Side-chain swaps in a minibinder against a phage tail assembly chaperone

The binder covered a helical surface of a Pseudochrobactrum phage tail assembly chaperone, where aromatic and aliphatic side chains formed a patch flanked by charged residues. All structures and binding outcomes were computed, not measured.

Target sequence: MIPEAGHHLWGWFWQLSNVRASTKQPISYPDIDSWARITGTPVTPEECSIIIAMDAMFRKTLEEEIAANSARAEARQKQGSKSHGR

Starting 85-residue minibinder: MRSWREILSEAIREATNAESLEEAEKILEAYYELINERFEELIEEAEEEGEDEEEAEAAEEFALFRAYFKAALILVIALHERENR

Co-folded model of the target and the binder:
């Protein structure tokens, strides 16, 4: 029987991501520990490390993309026809 | 109707079953390009029509997709390293 270990890690990351207060809040070892105990999920140390690495990349990338969106939006406002009453 | 979230989950499943990391990355890249192209078209259309709210909404969703895609890449790399060792 071929283990399905890899794909369920994506589901676990998704669950942890959905319960945090904001996407800027890191998923921490205590977060995973509490979640695993409550759900009865036997997470290994290796799997925990993978989840932490996934979250670090997620937050880094999201921050970069949000900054790029804000810069684009500011450039458009300066170029747009929003000069009325200013 | 299939969201980019459902498509990404399918891409991860295919990539984790690939024979090598190279094949897995190729699979993920193909899905990334498809979704990225659709987002770029949506943003360009909103810009041309002057729909600022639609453009901002698409840009936010695109940012979320790209962030999750990078997380998916980390997962796939880690899994193939386990398989090789």
């Amino acid at each position: 029987m071929i283990p399905e270990a890899g794909h369920h890690l994506w589901g676990w990351f998704w669950q942890l991501s959905n319960v945090r207060a904001s996407t800027k809040q890191p998923i921490s070892y205590p977060d995973i520990d509490s979640w695993a105990r409550i759900t009865g999920t036997p997470v290994t140390p290796e799997e925990c490390s993978i989840i932490i690495a996934m979250d670090a990349m997620f937050r880094k990338t999201l921050e970069e993309e949000i900054a790029a969106n804000s810069a684009r939006a500011e450039a458009r406002q300066k170029q747009g026809s929003k000069s009325h009453g200013r | 109707m299939r969201s980019w979230r459902e498509i990404l989950s399918e891409a991860i499943r295919e990539a984790t079953n690939a024979e090598s990391l190279e094949e897995a990355e190729k699979i993920l890249e193909a899905y990334y390009e498809l979704i990225n192209e659709r987002f770029e078209e949506l943003i360009e259309e909103a810009e041309e029509e002057g729909e600022d709210e639609e453009e901002a909404e698409a840009a936010e969703e695109f940012a979320l997709f790209r962030a999750y895609f990078k997380a998916a890449l980390i997962l796939v790399i880690a899994l193939h390293e386990r398989e090789n060792r």

The binder's third helix lay across the patch, its first helix met target His7, Trp10 and Trp14, and acidic residues near the junction of its second and third helices paired with target Arg76. Each design was made from the best design so far, initially the starting sequence.

Design 1. I74V shortened a third-helix side chain that rested on target Ala53, Met54 and Met57. The change was predicted to be neutral for binding and was not kept. Valine reached the same residues, suggesting that the extra carbon of isoleucine added little.

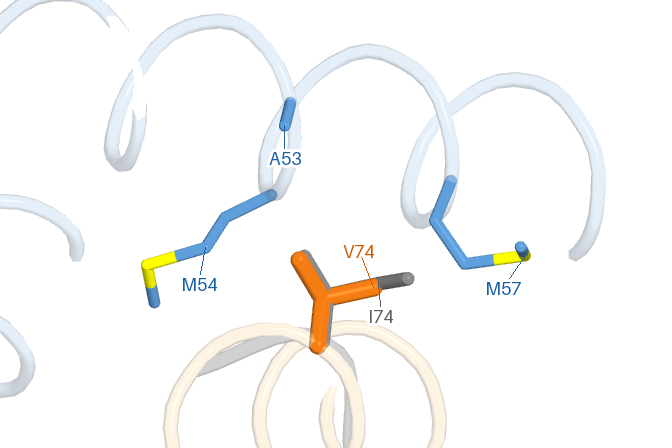
I74V beside target Ala53, Met54 and Met57, with the old side chain gray, the new one orange and target residues blue. Each close-up shows one of several predicted models, with close polar atoms joined by dashes; a bond that most other predictions lack is treated as absent in the text.

Design 2. S9A and A59R replaced first-helix Ser9 and third-helix Ala59, which made backbone hydrogen bonds with target His7 and Asn69, respectively. The pair was predicted to outperform the starting design and was carried forward. Ala9 lost its bond and only grazed target Trp10, while Arg59 kept its bond and lay against target Arg72 despite their like charges. Added packing or alanine's preference for helices may have helped, but neither swap was tested alone.

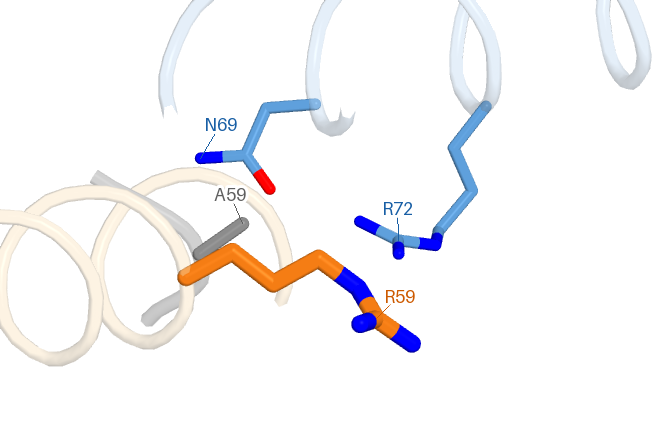
A59R beside target Asn69 and Arg72.

Design 3. A63I enlarged a third-helix residue touching target Glu65. The variant kept its predicted affinity and was not adopted. Ile63 also reached target Ile66 and Asn69, but binder Arg59 lost its hydrogen bond to Asn69, possibly cancelling the gain.

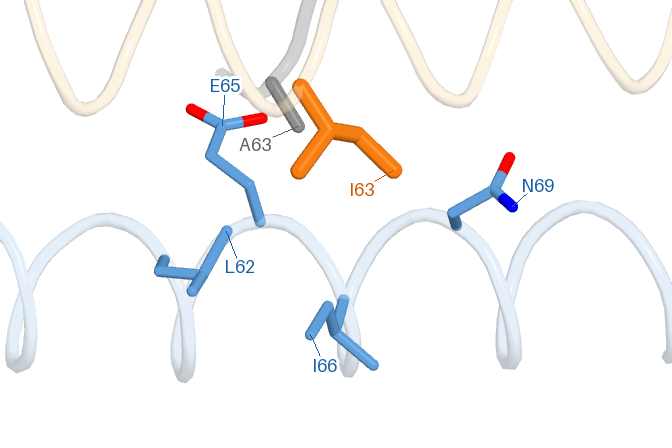
A63I beside target Leu62, Glu65, Ile66 and Asn69.

Design 4. A71V added a branch where the third helix met target Phe13 and Met54. The change was predicted to hurt binding and was dropped. Val71 additionally touched target Trp10 and Phe58, while packing was lost between binder Tyr68 and target Ser17, and between binder Ile74 and target Met54. Branching so near the backbone may have disturbed these neighbors.

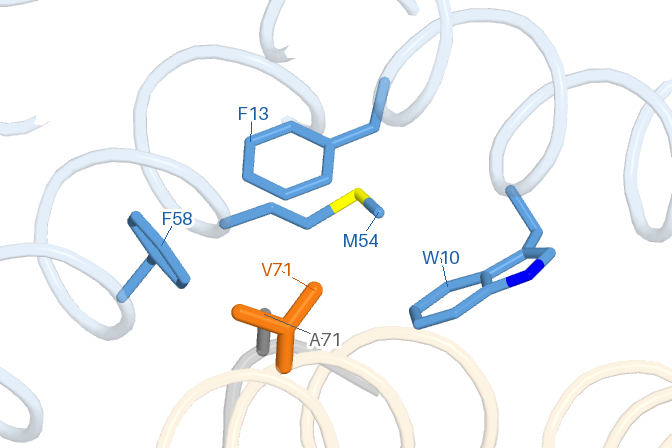
A71V among target Trp10, Phe13, Met54 and Phe58.

Design 5. L8R and R13N altered the first helix, where Leu8 touched target Trp10 and Arg13 touched target His7. In the prediction, the pair underperformed the best design so far. Arg8 still met Trp10, but Asn13 hardly reached His7. Either the new charge at a hydrophobic contact or the reduced packing could have been responsible.

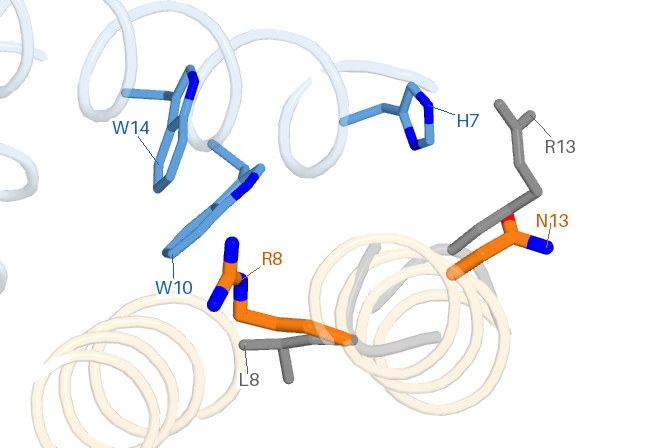
L8R and R13N near target His7, Trp10 and Trp14.

Design 6. R82I replaced an arginine, late in the third helix, that lay against target Glu46 and formed a salt bridge with it. The variant gained predicted affinity and became the best design so far. Ile82 retained the packing without the salt bridge. A peripheral ion pair may have been worth little, although the contacts did not explain the gain.

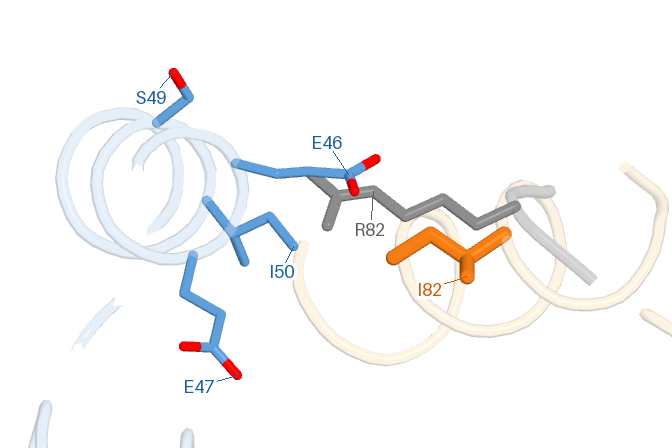
R82I beside target Glu46, Glu47, Ser49 and Ile50.

Design 7. R5L and L79I changed first-helix Arg5, on target Trp14, and third-helix Leu79, on target Gly6. Together they were expected to hurt binding. Both new residues kept those partners, but binder Tyr68 lost its hydrogen bond to target Ser17, suggesting a shift in fit that either swap could have caused.

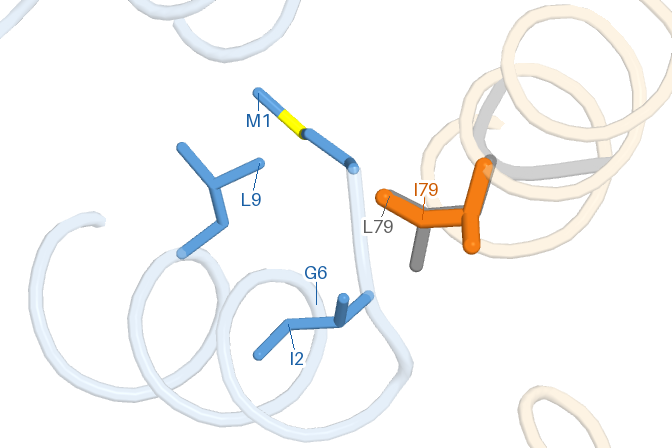
L79I near target Met1, Ile2, Gly6 and Leu9.

Design 8. R5K and L75R replaced Arg5, on target Trp14, and third-helix Leu75, nestled among target Leu9, Trp10 and Met54. The pair was predicted to fall far below the best design so far. Both retained their packing, and Arg75 added hydrogen bonds to the backbone of target Gly6 and His7. Binder Thr16 and Leu79 also gained contacts. The cost of burying a charge among hydrophobic residues probably outweighed these additions, although Lys5 may have contributed.

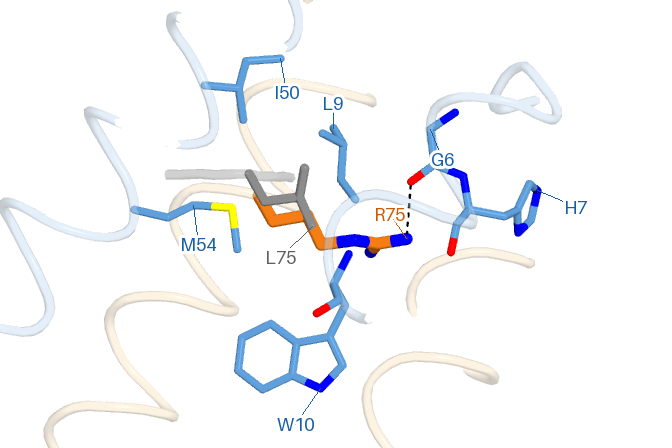
L75R among target Gly6, His7, Leu9, Trp10, Ile50 and Met54.

Design 9. W4L replaced a first-helix tryptophan that only brushed target Trp14. The variant lost predicted affinity. Leu4 made no consistent target contact, and the hydrogen bond from binder Tyr68 to target Ser17 disappeared. The large ring may have supported the interface indirectly.

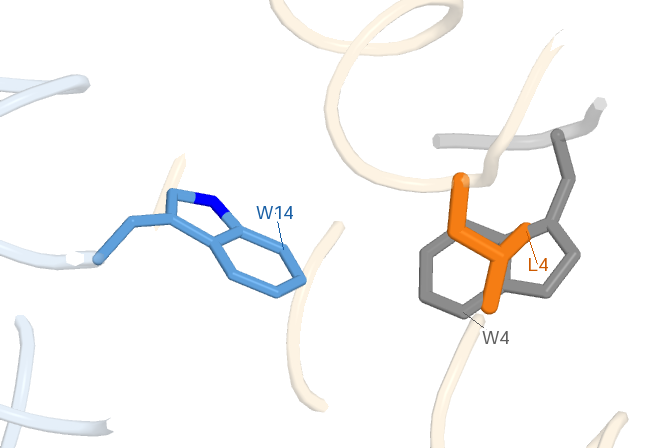
W4L near target Trp14.

Design 10. L64V shortened a third-helix residue in light contact with target Phe58 and Leu62. The change was computed to be neutral for binding and was not kept. Val64 touched both just as lightly, which may explain the tolerance. A new hydrogen bond from binder Glu83 to the backbone of target Met1 brought no evident benefit.

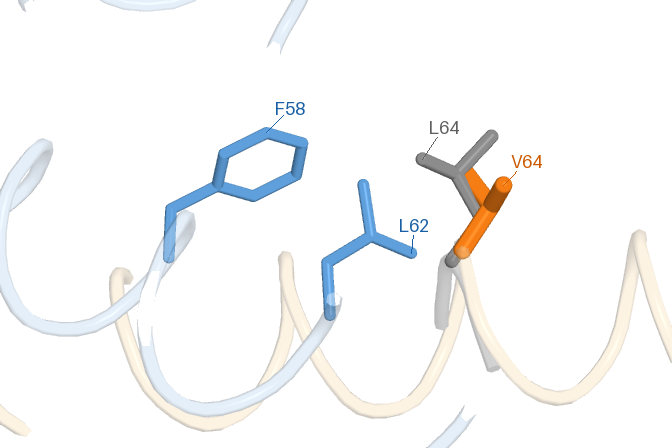
L64V beside target Phe58 and Leu62.

Design 11. R66K exchanged a third-helix arginine that formed a salt bridge with target Glu65. The swap was predicted to match the best design so far, which stayed in place. Lys66 preserved both the packing and the salt bridge, so either long, positive side chain appeared adequate.

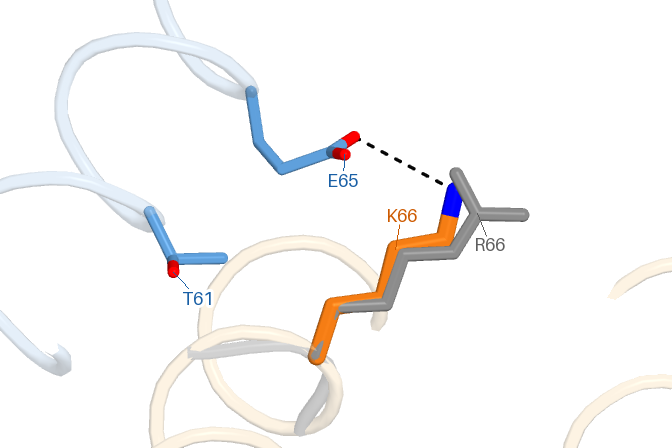
R66K beside target Thr61 and Glu65.

Design 12. A67Y and L75V altered third-helix Ala67, against target Phe58, Thr61 and Leu62, and Leu75, against target Leu9, Trp10 and Met54. The variant lost much of its predicted affinity. It could not be placed reliably on the target, leaving its contacts unknown. Tyrosine may have overfilled a tight site, valine may have underfilled a deeper one, or both.

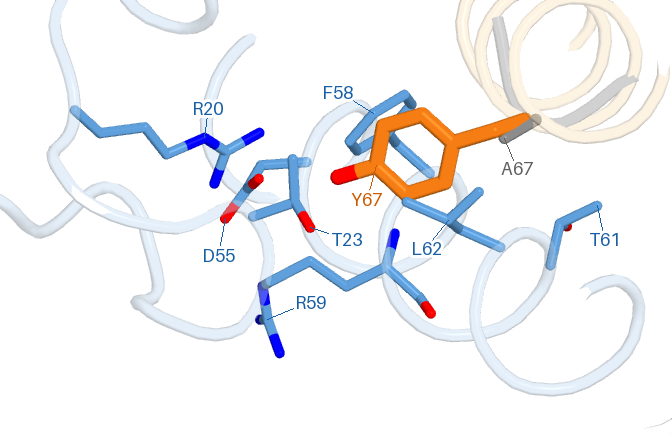
A67Y, laid onto the earlier design's pose, near target residues including Phe58, Thr61 and Leu62.

Design 13. A71F and L79Q replaced Ala71, on target Phe13 and Met54, and Leu79, on target Gly6. The changes were predicted to hurt binding severely. No dependable bound arrangement emerged. Crowding by the rigid ring and loss of a nonpolar contact to glutamine were both plausible causes.

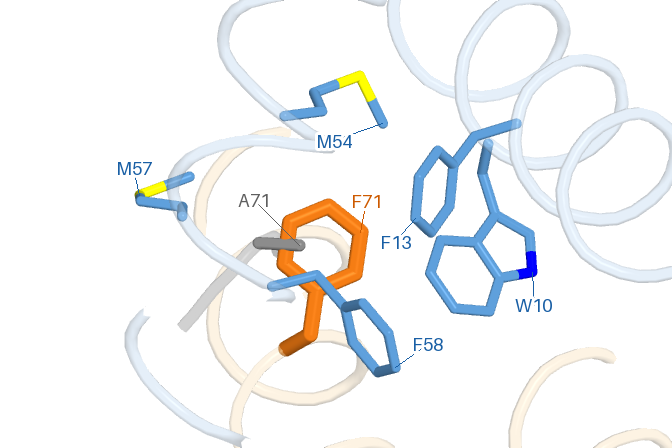
A71F among target Trp10, Phe13, Met54, Met57 and Phe58.

Design 14. T16I and I74V changed first-helix Thr16, which skimmed target Pro3, and Ile74, on target Ala53, Met54 and Met57. The pair was modelled as level with the best design so far and was not adopted. Ile16 met target Ile2 and Gly6, while Val74 kept its partners. Since I74V alone had been neutral, the added packing probably contributed little.

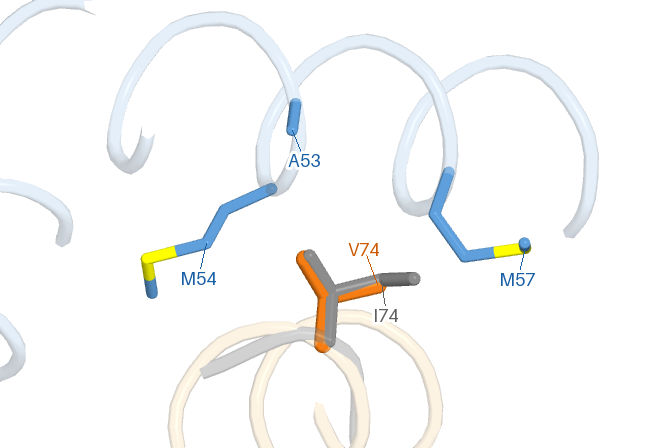
I74V beside target Ala53, Met54 and Met57.

Design 15. R59Y replaced the arginine that touched target Asn69 and Arg72 and sat near the positive charges of target Arg72 and Arg76. The variant kept its predicted affinity and was not retained. Tyr59 preserved the packing and the backbone hydrogen bond to Asn69 without the like charge, suggesting that repulsion there had cost little.

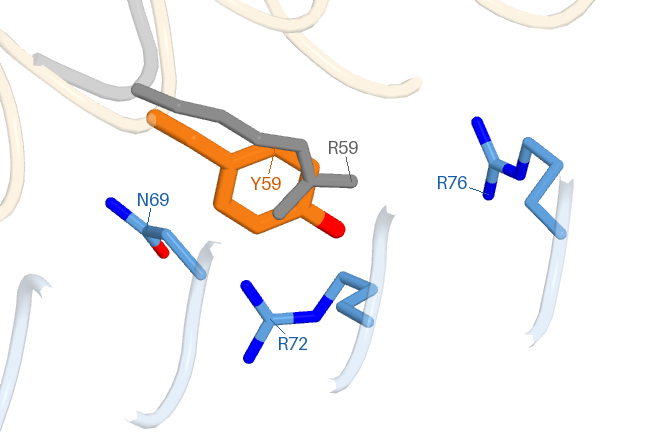
R59Y beside target Asn69, Arg72 and Arg76.

Design 16. R5Y and R85H replaced Arg5, on target Trp14, and the binder's terminal Arg85, which formed a salt bridge with target Glu46. The pair was expected to underperform the best design so far. Tyr5 reached target Trp10 as well as Trp14, whereas His85 made no lasting contact. The lost salt bridge may have mattered, but its effect was not isolated.

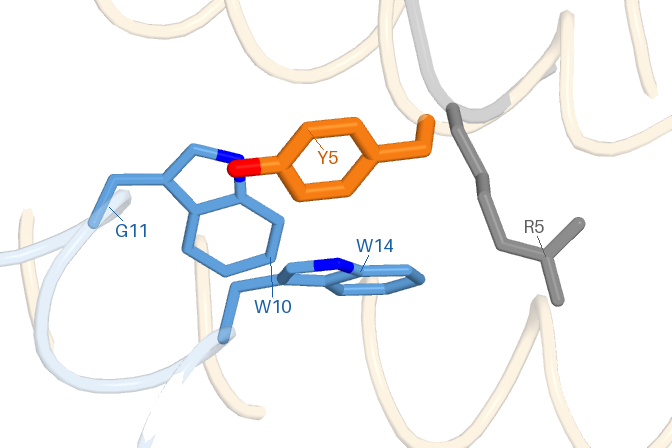
R5Y near target Trp10, Gly11 and Trp14.

Design 17. A71M lengthened the residue facing target Phe13 and Met54. The change was predicted to be neutral for binding and was not kept. Met71 also reached target Trp10 and Phe58, but binder Arg5 left target Trp14, and binder Tyr68 lost its contact with target Phe13 and its hydrogen bond to target Ser17. Flexible, unbranched methionine may have fitted well enough to offset these losses, unlike valine.

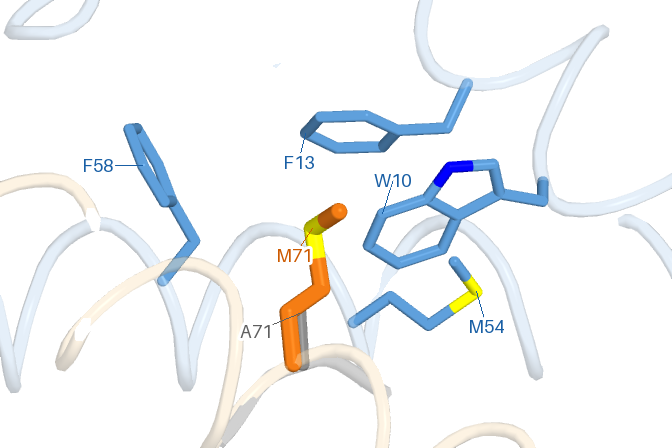
A71M among target Trp10, Phe13, Met54 and Phe58.

Design 18. L75I moved the branch point of the side chain held by target Leu9, Trp10 and Met54. The variant lost predicted affinity. Ile75 kept those partners and added target Gly6, while binder Leu79 shifted from Gly6 to target Ala5 and binder Tyr68 lost its hydrogen bond to target Ser17. The site apparently favored leucine's shape as well as its hydrophobicity.

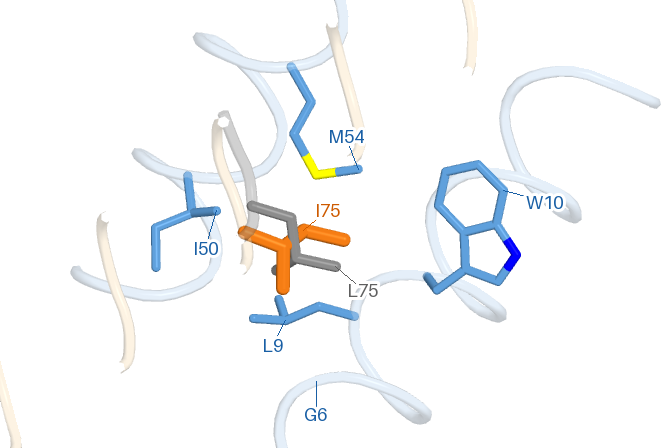
L75I among target Gly6, Leu9, Trp10, Ile50 and Met54.

Design 6, carrying S9A, A59R and R82I, was the best overall. Its interface was modelled with confidence, and it was predicted to bind better than the starting design.

Final sequence: MRSWREILAEAIREATNAESLEEAEKILEAYYELINERFEELIEEAEEEGEDEEEAEAREEFALFRAYFKAALILVIALHEIENR

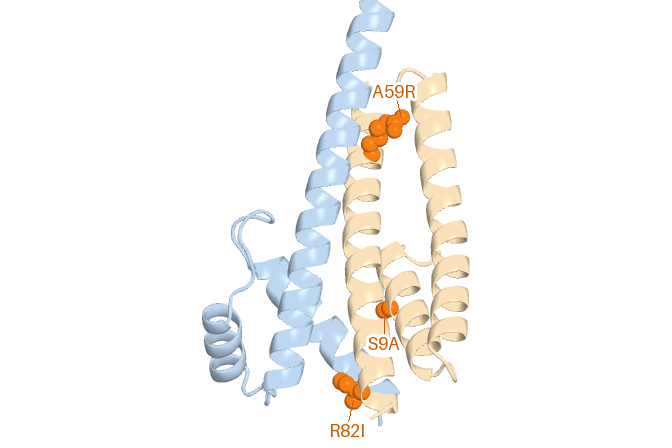
The final complex, with the target pale blue, the binder pale orange and the S9A, A59R and R82I side chains as orange spheres.

The predictions favored a closely fitted, largely nonpolar helix face, formed by binder Ala67, Tyr68, Ala71, Ile74, Leu75 and Leu79, over the patch around target Trp10, Phe13, Met54 and Phe58. They preferred leucine at binder position 75, accepted alanine or methionine at 71, and allowed valine at 64 and 74. Binder Tyr68 was never swapped, but its hydrogen bond to target Ser17 disappeared in several poorer designs and one neutral design. In the first helix, tryptophan was preferred to leucine at position 4, while support for Arg5, Leu8 and Arg13 came only from paired swaps.

At the binder's margins, the predictions accepted either arginine or lysine at 66, opposite target Glu65, and arginine or tyrosine at 59, and they favored isoleucine over arginine at 82. They disfavored branching next to the backbone at 71 and 75. On the less certain evidence of paired swaps, they also argued against aromatic rings at 67 or 71 and a buried charge at 75.